An arginine projected from a loop at the binding site, offering a charged tip, a long aliphatic stem and a backbone available for hydrogen bonding. It belonged to the target, a type II toxin-antitoxin system prevent-host-death family antitoxin from Gemmatimonadota, of which the sequence used may represent one domain.

Target sequence: MDWSPDEMDRLERAIIDGSRVQLTRRGTEYVVIPRQIKSNGPIETVVGVTSTGDELSFNLPDLEQFVVLE

Starting minibinder of 91 residues: MKIKGIEYVKYDEDLESYVFKFDVEYKGKEYEVKAFVFRAKKEGEEYWIIAYKIKGRDDHFVSKAYGVDTPEEALLAVLDEIEEKIEKVLQ

The two are predicted to dock like this:
Amino acid sequence: MDWSPDEMDRLERAIIDGSRVQLTRRGTEYVVIPRQIKSNGPIETVVGVTSTGDELSFNLPDLEQFVVLE
Amino acid sequence: MKIKGIEYVKYDEDLESYVFKFDVEYKGKEYEVKAFVFRAKKEGEEYWIIAYKIKGRDDHFVSKAYGVDTPEEALLAVLDEIEEKIEKVLQ
């Protein structure tokens, strides 16, 4: 997906707040506590912990859906 | 496939989740599953999210339960779905 400034702001807010987010990548749904956004050249990634305690990284362009959960 | 012995383990403070474990038997092999159950809200609707994994594997699973009041009820409500999703990756 293409990330708007508003979507990026919501992701950054979720990191600050410790909120869970729902992410979809290649048809797989993940529920993640995002921890930080890293840049690798032109590609931004979000690093977070899944709801089962595993650390994963997601390239932001590869994500198909982003929703902040309460 | 057969689910055996659902056990409440703890409330995990870091993941803010009720943790359960159980065993699944498939084709003569036994697999340990941990399920992390928590309350969520999306677009004003409250429900339970059940995130689960098979010990020693990297698969990530999520199921959702609606209209139940406890984390135990939520887990029980999605056991058939859990069996289906786990069976697909073990085939």

This arginine, Arg20, shared the site with strand residues such as Val31, a stretch from Thr50 to Asp54, and the target's C-terminal end. All structures and effects on binding were computed, not measured, and may be mistaken. Each mutant was compared with its parent, the best design up to that point, and its replacements were carried forward only where stated.

## Mutant 1: Phe38 and Lys41

Changing binder phenylalanine 38 to leucine and lysine 41 to glutamate gave a mutant far inferior by the score. In the parent, Phe38 rested against target Arg20, Val31 and Ser51, while Lys41 formed a backbone-to-backbone hydrogen bond with target Glu70. The mutant could not be placed reliably on the target, so neither replacement could be singled out.

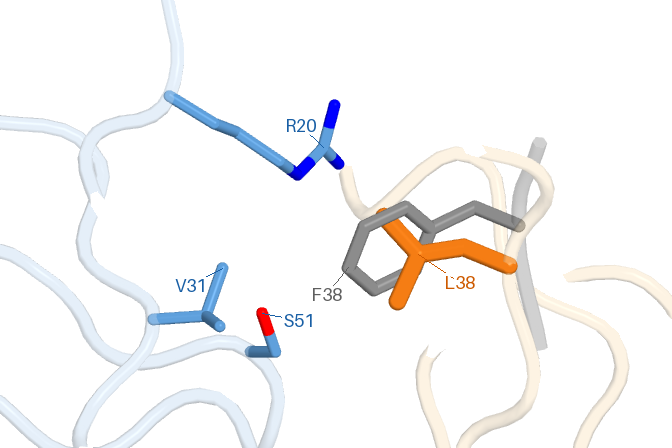
Phenylalanine 38 (gray) to leucine (orange), with target Arg20, Val31 and Ser51 (blue). Here and below, any dashes link polar atoms that lie close in one sampled model; a bond that most other predictions lack is treated as absent in the text.

## Mutant 2: Glu16

The single replacement of glutamate 16 to arginine was superior by the score and became the parent. Arg16 kept the backbone hydrogen bond to target Arg20 and added one to the backbone of target Gly18. Its long, hydrogen-donating side chain apparently gained enough there to outweigh placing a positive charge near Arg20.

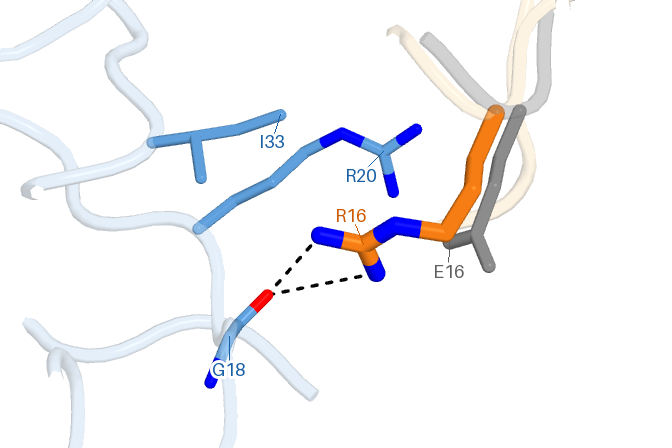
Glutamate 16 to arginine, with target Gly18, Arg20 and Ile33.

## Mutant 3: Leu15 and Arg16

Leucine 15 to threonine, combined with arginine 16 to lysine, proved markedly inferior by the score. Both positions retained their backbone bonds to target Arg20, but Thr15 lay against target Ser51 instead of Gly53, and Lys16 made no bond to target Gly18. Some packing on target Ser51, Leu69 and Glu70 disappeared elsewhere. Conserving the charge at position 16 had not conserved arginine's contacts.

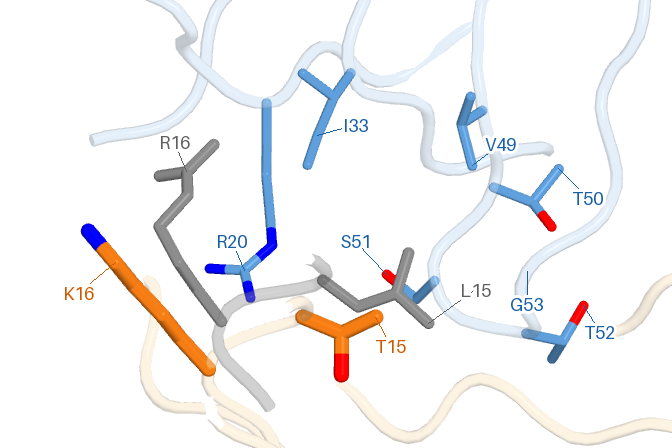
Leucine 15 to threonine and arginine 16 to lysine, with target Arg20, Ser51 and Gly53.

## Mutant 4: Arg16 and Lys64

With arginine 16 to glutamate and lysine 64 to histidine, the mutant was about level with the parent by the score. The bond to target Gly18 was lost, and a His64 hydrogen bond replaced the salt bridge to target Glu29, which binder Val62 now also contacted. Since glutamate 16 alone had ranked below arginine, the changes around Glu29 may have compensated.

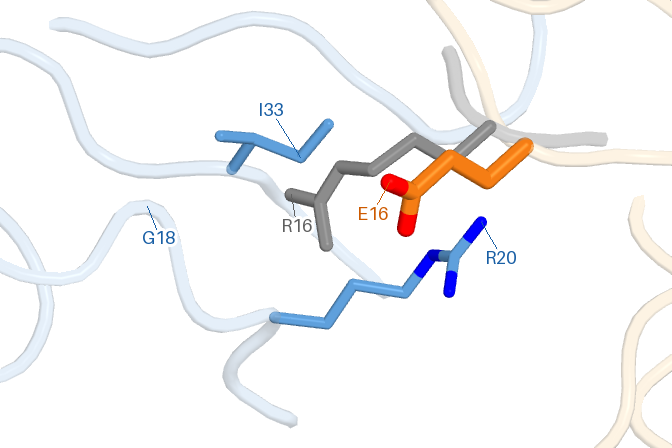
Arginine 16 to glutamate, with target Gly18, Arg20 and Ile33.

## Mutant 5: Asp14 and Lys42

Aspartate 14 to glutamate and lysine 42 to valine were together superior by the score, and both were carried forward. The longer Glu14 formed a salt bridge with target Arg35, which aspartate had only grazed. Val42 met target Val67 and Leu69 as lysine had, but without bringing a charge to these nonpolar residues. Either could have helped. Packing also shifted, with binder Ile49 moving from target Val31 to Leu69 and binder His60 gaining target Thr52.

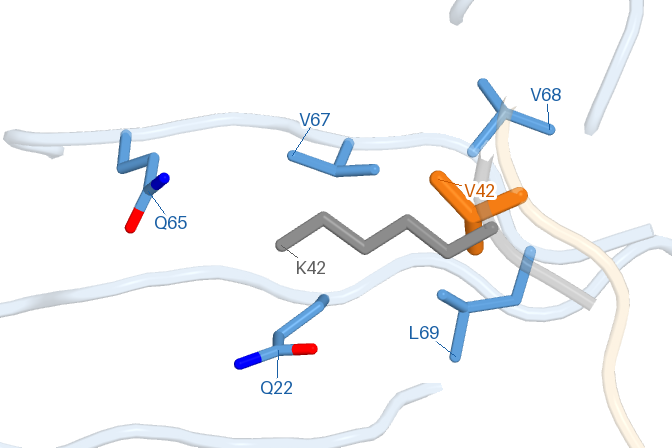
Lysine 42 to valine, with target Val67, Val68 and Leu69.

## Mutant 6: Phe36 and Ile49

The mutant bearing phenylalanine 36 to leucine and isoleucine 49 to valine was far inferior to the new parent by the score. Leu36 still covered target Ser51 and Thr52, but Val49 lost target Leu69 and scarcely reached Val31. Binder His60 lost its hydrogen bond to the target Glu29 backbone and its packing on Thr50 and Thr52. Two smaller side chains may have left the interface underfilled.

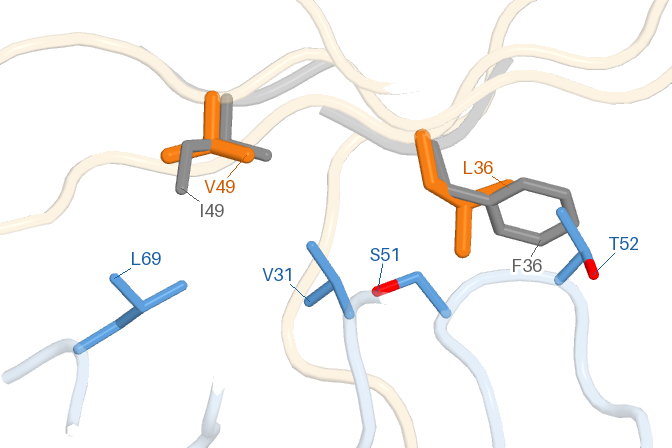
Phenylalanine 36 to leucine and isoleucine 49 to valine, with target Val31, Ser51, Thr52 and Leu69.

## Mutant 7: Arg16 and Phe36

Pairing arginine 16 to aspartate with phenylalanine 36 to histidine produced a design inferior by the score. Asp16 lacked the bond to target Gly18. His36 stayed against target Ser51 and Thr52 and added a hydrogen bond to the Ser51 backbone. That gain seemingly failed to cover the losses, which included the contact between binder Ile49 and target Leu69.

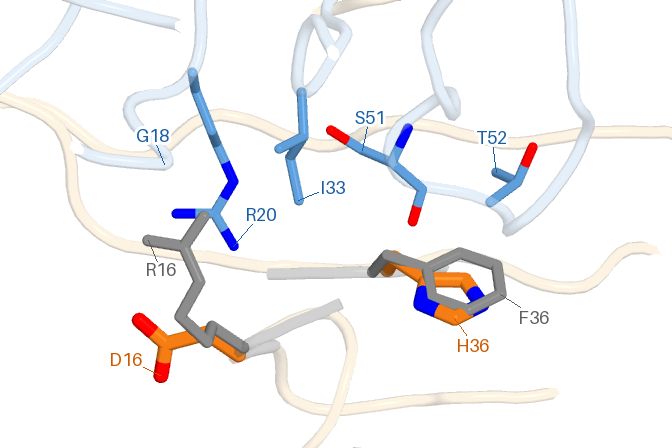
Phenylalanine 36 to histidine and arginine 16 to aspartate, with target Gly18, Arg20, Ser51 and Thr52.

## Mutant 8: Glu14 and Lys64

Glutamate 14 to asparagine and lysine 64 to proline left the score essentially unchanged, and the parent was retained. Asn14 gave up the salt bridge to target Arg35. Lys64 by now only brushed target Gln22, and Pro64 made no lasting contact. The salt bridge thus looked dispensable, hinting, without proof, that Val42 had mattered more in mutant 5.

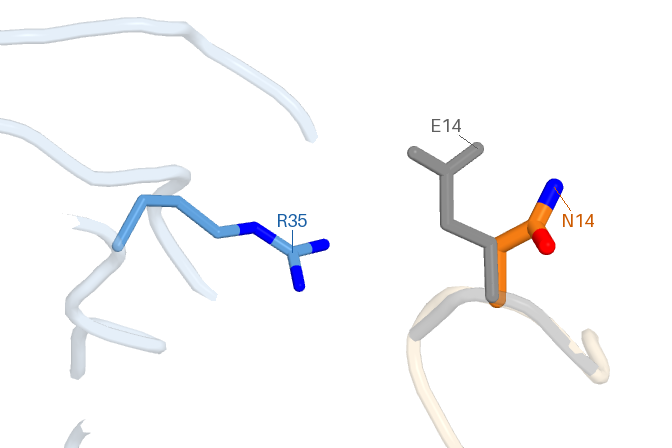
Glutamate 14 to asparagine, with target Arg35.

## Mutant 9: Tyr47 and His60

After tyrosine 47 to leucine and histidine 60 to methionine, the design was greatly inferior by the score. Leu47 lost a marginal contact with target Leu69. Met60 kept target Tyr30, Thr50 and Thr52, but lost Val31 and the bond to the Glu29 backbone, for which its side chain has no donor. Tyrosine might also have supported the binder's own fold, so the cause remained unresolved.

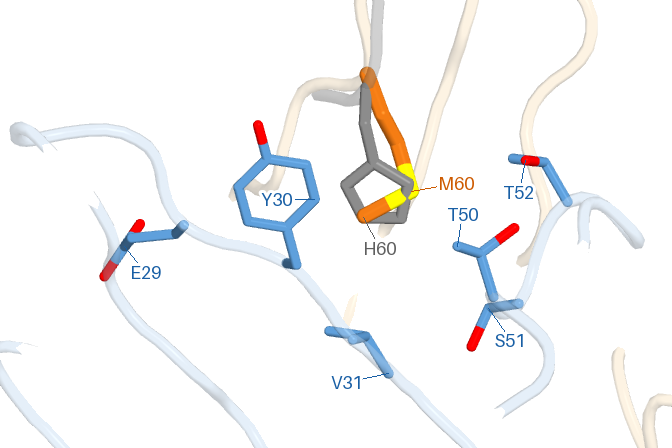
Histidine 60 to methionine, with target Glu29, Tyr30, Val31, Thr50 and Thr52.

## Mutant 10: Phe36 and Lys53

Phenylalanine 36 to isoleucine, made alongside lysine 53 to arginine, was inferior by a wide margin in the score. Arg53 preserved the salt bridge to target Asp54 and added a hydrogen bond to Thr52. Ile36, however, reached only target Ser51, and binder Ile49 lost target Leu69. A branched aliphatic side chain may have been a poor substitute for the flat ring.

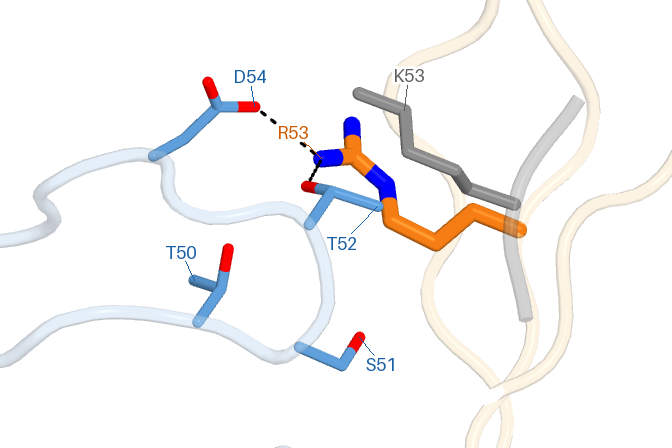
Lysine 53 to arginine, with target Thr52 and Asp54.

## Mutant 11: Arg16 and Ala51

The replacements arginine 16 to phenylalanine and alanine 51 to serine were jointly far inferior by the score. Phe16 retained the backbone bond to target Arg20, but its ring could not donate to Gly18. The binder's new serine, like the alanine, only skimmed the target, and its hydroxyl may have been poorly accommodated. Binder His60 also lost its contacts with target Glu29, Thr50 and Thr52.

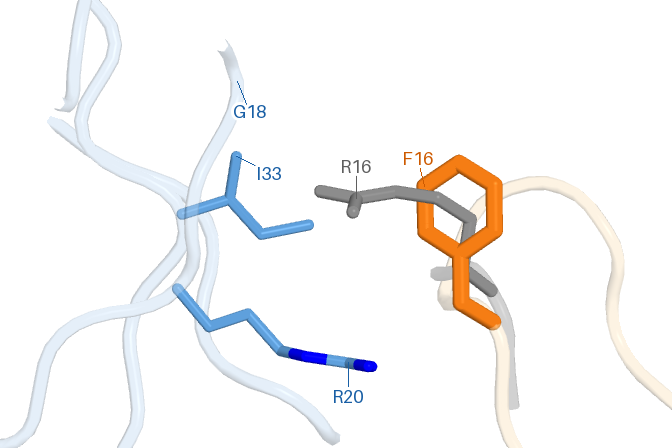
Arginine 16 to phenylalanine, with target Gly18, Arg20 and Ile33.

## Mutant 12: Tyr47 and Lys53

Introducing tyrosine 47 to histidine and lysine 53 to glutamate made the design sharply inferior by the score. His47 had no stable target contact. Glu53 formed hydrogen bonds to target Ser51 and Thr52, but set a negative charge beside Asp54, where lysine had made a salt bridge. Repulsion was a plausible cost, although both mutants lacking Tyr47 had fared badly.

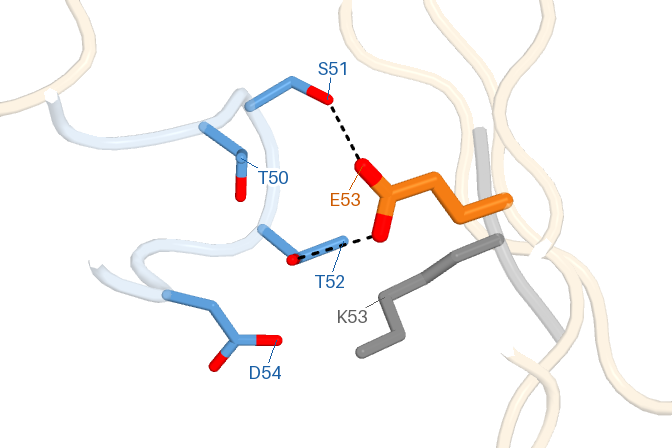
Lysine 53 to glutamate, with target Ser51, Thr52 and Asp54.

## Mutant 13: Phe38 and Ala51

Phenylalanine 38 to tryptophan with alanine 51 to glycine was far inferior by the score. Trp38 kept target Arg20 and Val31 and reached Leu69, while binder Gly51 remained at the margin of contact. Binder Ile49 lost target Leu69, and His60 lost target Glu29 and Thr52. The larger ring may have displaced its neighbours, or glycine may have loosened its strand.

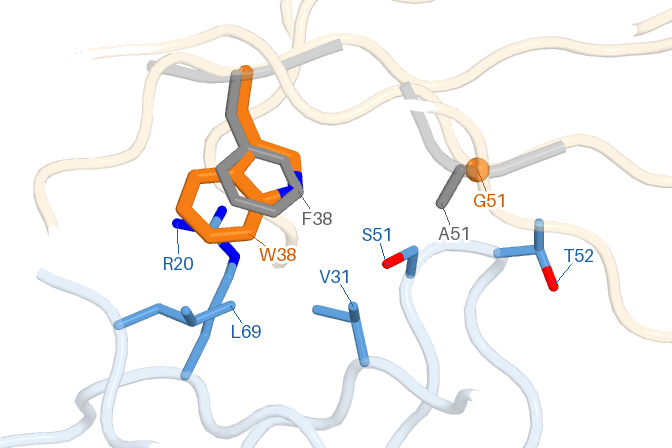
Phenylalanine 38 to tryptophan and alanine 51 to glycine, with target Arg20, Val31, Ser51 and Leu69.

## Mutant 14: Phe38 and Lys64

A mutant combining phenylalanine 38 to methionine and lysine 64 to alanine was inferior by the score. Met38 lay against target Arg20 and Ser51 but left Val31, and Ala64 had no steady partner. Because position 64 had seemed tolerant even of proline, the missing aromatic ring was the likelier cause.

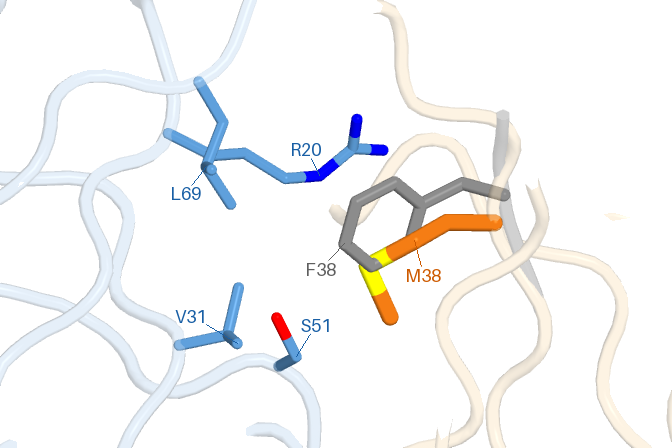
Phenylalanine 38 to methionine, with target Arg20, Val31 and Ser51.

## Mutant 15: Phe38

On its own, phenylalanine 38 to asparagine was far inferior by the score. Asn38 exchanged packing on target Arg20 and Val31 for a hydrogen bond to Arg20. Binder Leu15 and Arg16 both lost their backbone bonds to that arginine, although binder Arg39 gained one. The phenyl ring had probably both covered nonpolar surface and helped keep those backbones aligned.

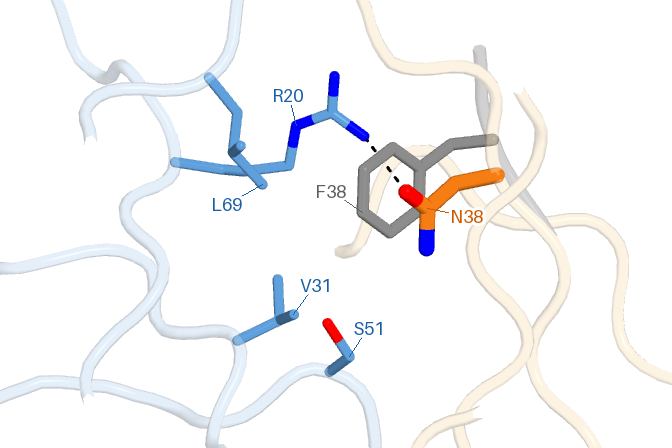
Phenylalanine 38 to asparagine, with target Arg20 and Val31.

## Mutant 16: Asp12 and Leu15

Aspartate 12 to asparagine and leucine 15 to tryptophan yielded a mutant superior by the score, and both were kept. Trp15 retained the backbone bond to target Arg20, traded Gly53 for packing on Val31, Ile33, Thr50 and Ser51, and hydrogen bonded to the target backbone at Val49 and Thr50. Asn12 only grazed target Ser51, so the indole was the more probable contributor, though it was not tested alone. The gain came despite binder Lys53 losing its salt bridge and His60 losing target Glu29 and Thr50.

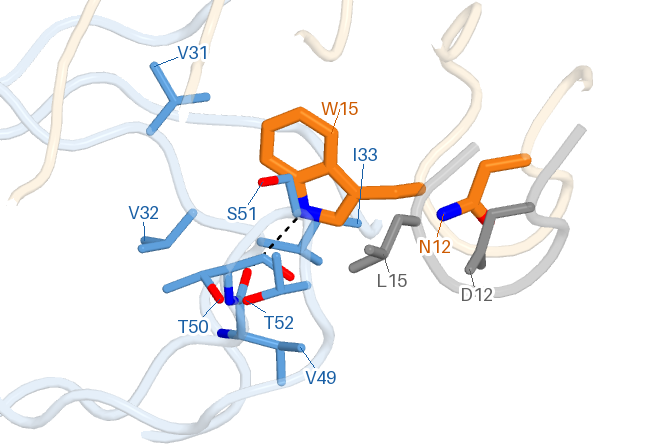
Leucine 15 to tryptophan and aspartate 12 to asparagine, with target Val31, Ile33, Val49, Thr50 and Ser51.

## The final design and the target's preferences

Mutant 16 was the best design overall, far superior to the start by the score and with a confidently predicted interface. It carried Asn12, Glu14, Trp15, Arg16 and Val42.

Final sequence: MKIKGIEYVKYNEEWRSYVFKFDVEYKGKEYEVKAFVFRAKVEGEEYWIIAYKIKGRDDHFVSKAYGVDTPEEALLAVLDEIEEKIEKVLQ

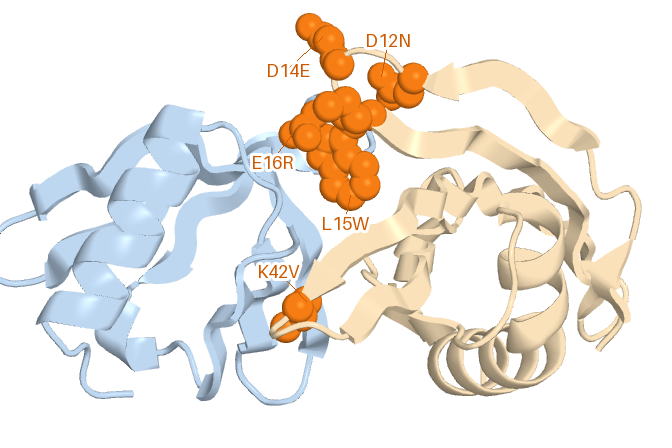
The final complex, with the target in pale blue, the binder in pale orange and the side chains that differ from the start as orange spheres.

The predictions favored a binder that held target Arg20 through backbone bonds from positions 15 and 16. Single replacements gave the firmest support to arginine at 16, reaching target Gly18, and phenylalanine at 38, covering target Arg20 and Val31. Paired replacements suggested tryptophan at 15, phenylalanine at 36 over target Ser51 and Thr52, and nonpolar side chains, Val42 and Ile49, against target Leu69. The binder's Lys41 backbone, Lys53, His60 and Val62 also carried the final interface, whereas positions 14 and 64 appeared tolerant.

The predictions disfavored mutants with a smaller, polar or bulkier residue at binder position 38, an acid at 53 facing target Asp54, or replacements of binder Phe36, Tyr47, Ala51 or His60, although most of that evidence came from pairs. Added hydrogen bonds repeatedly failed to make up for disturbed packing. They were favored when they came from side chains that preserved the backbone bonds to target Arg20 and left both interface phenylalanines in place.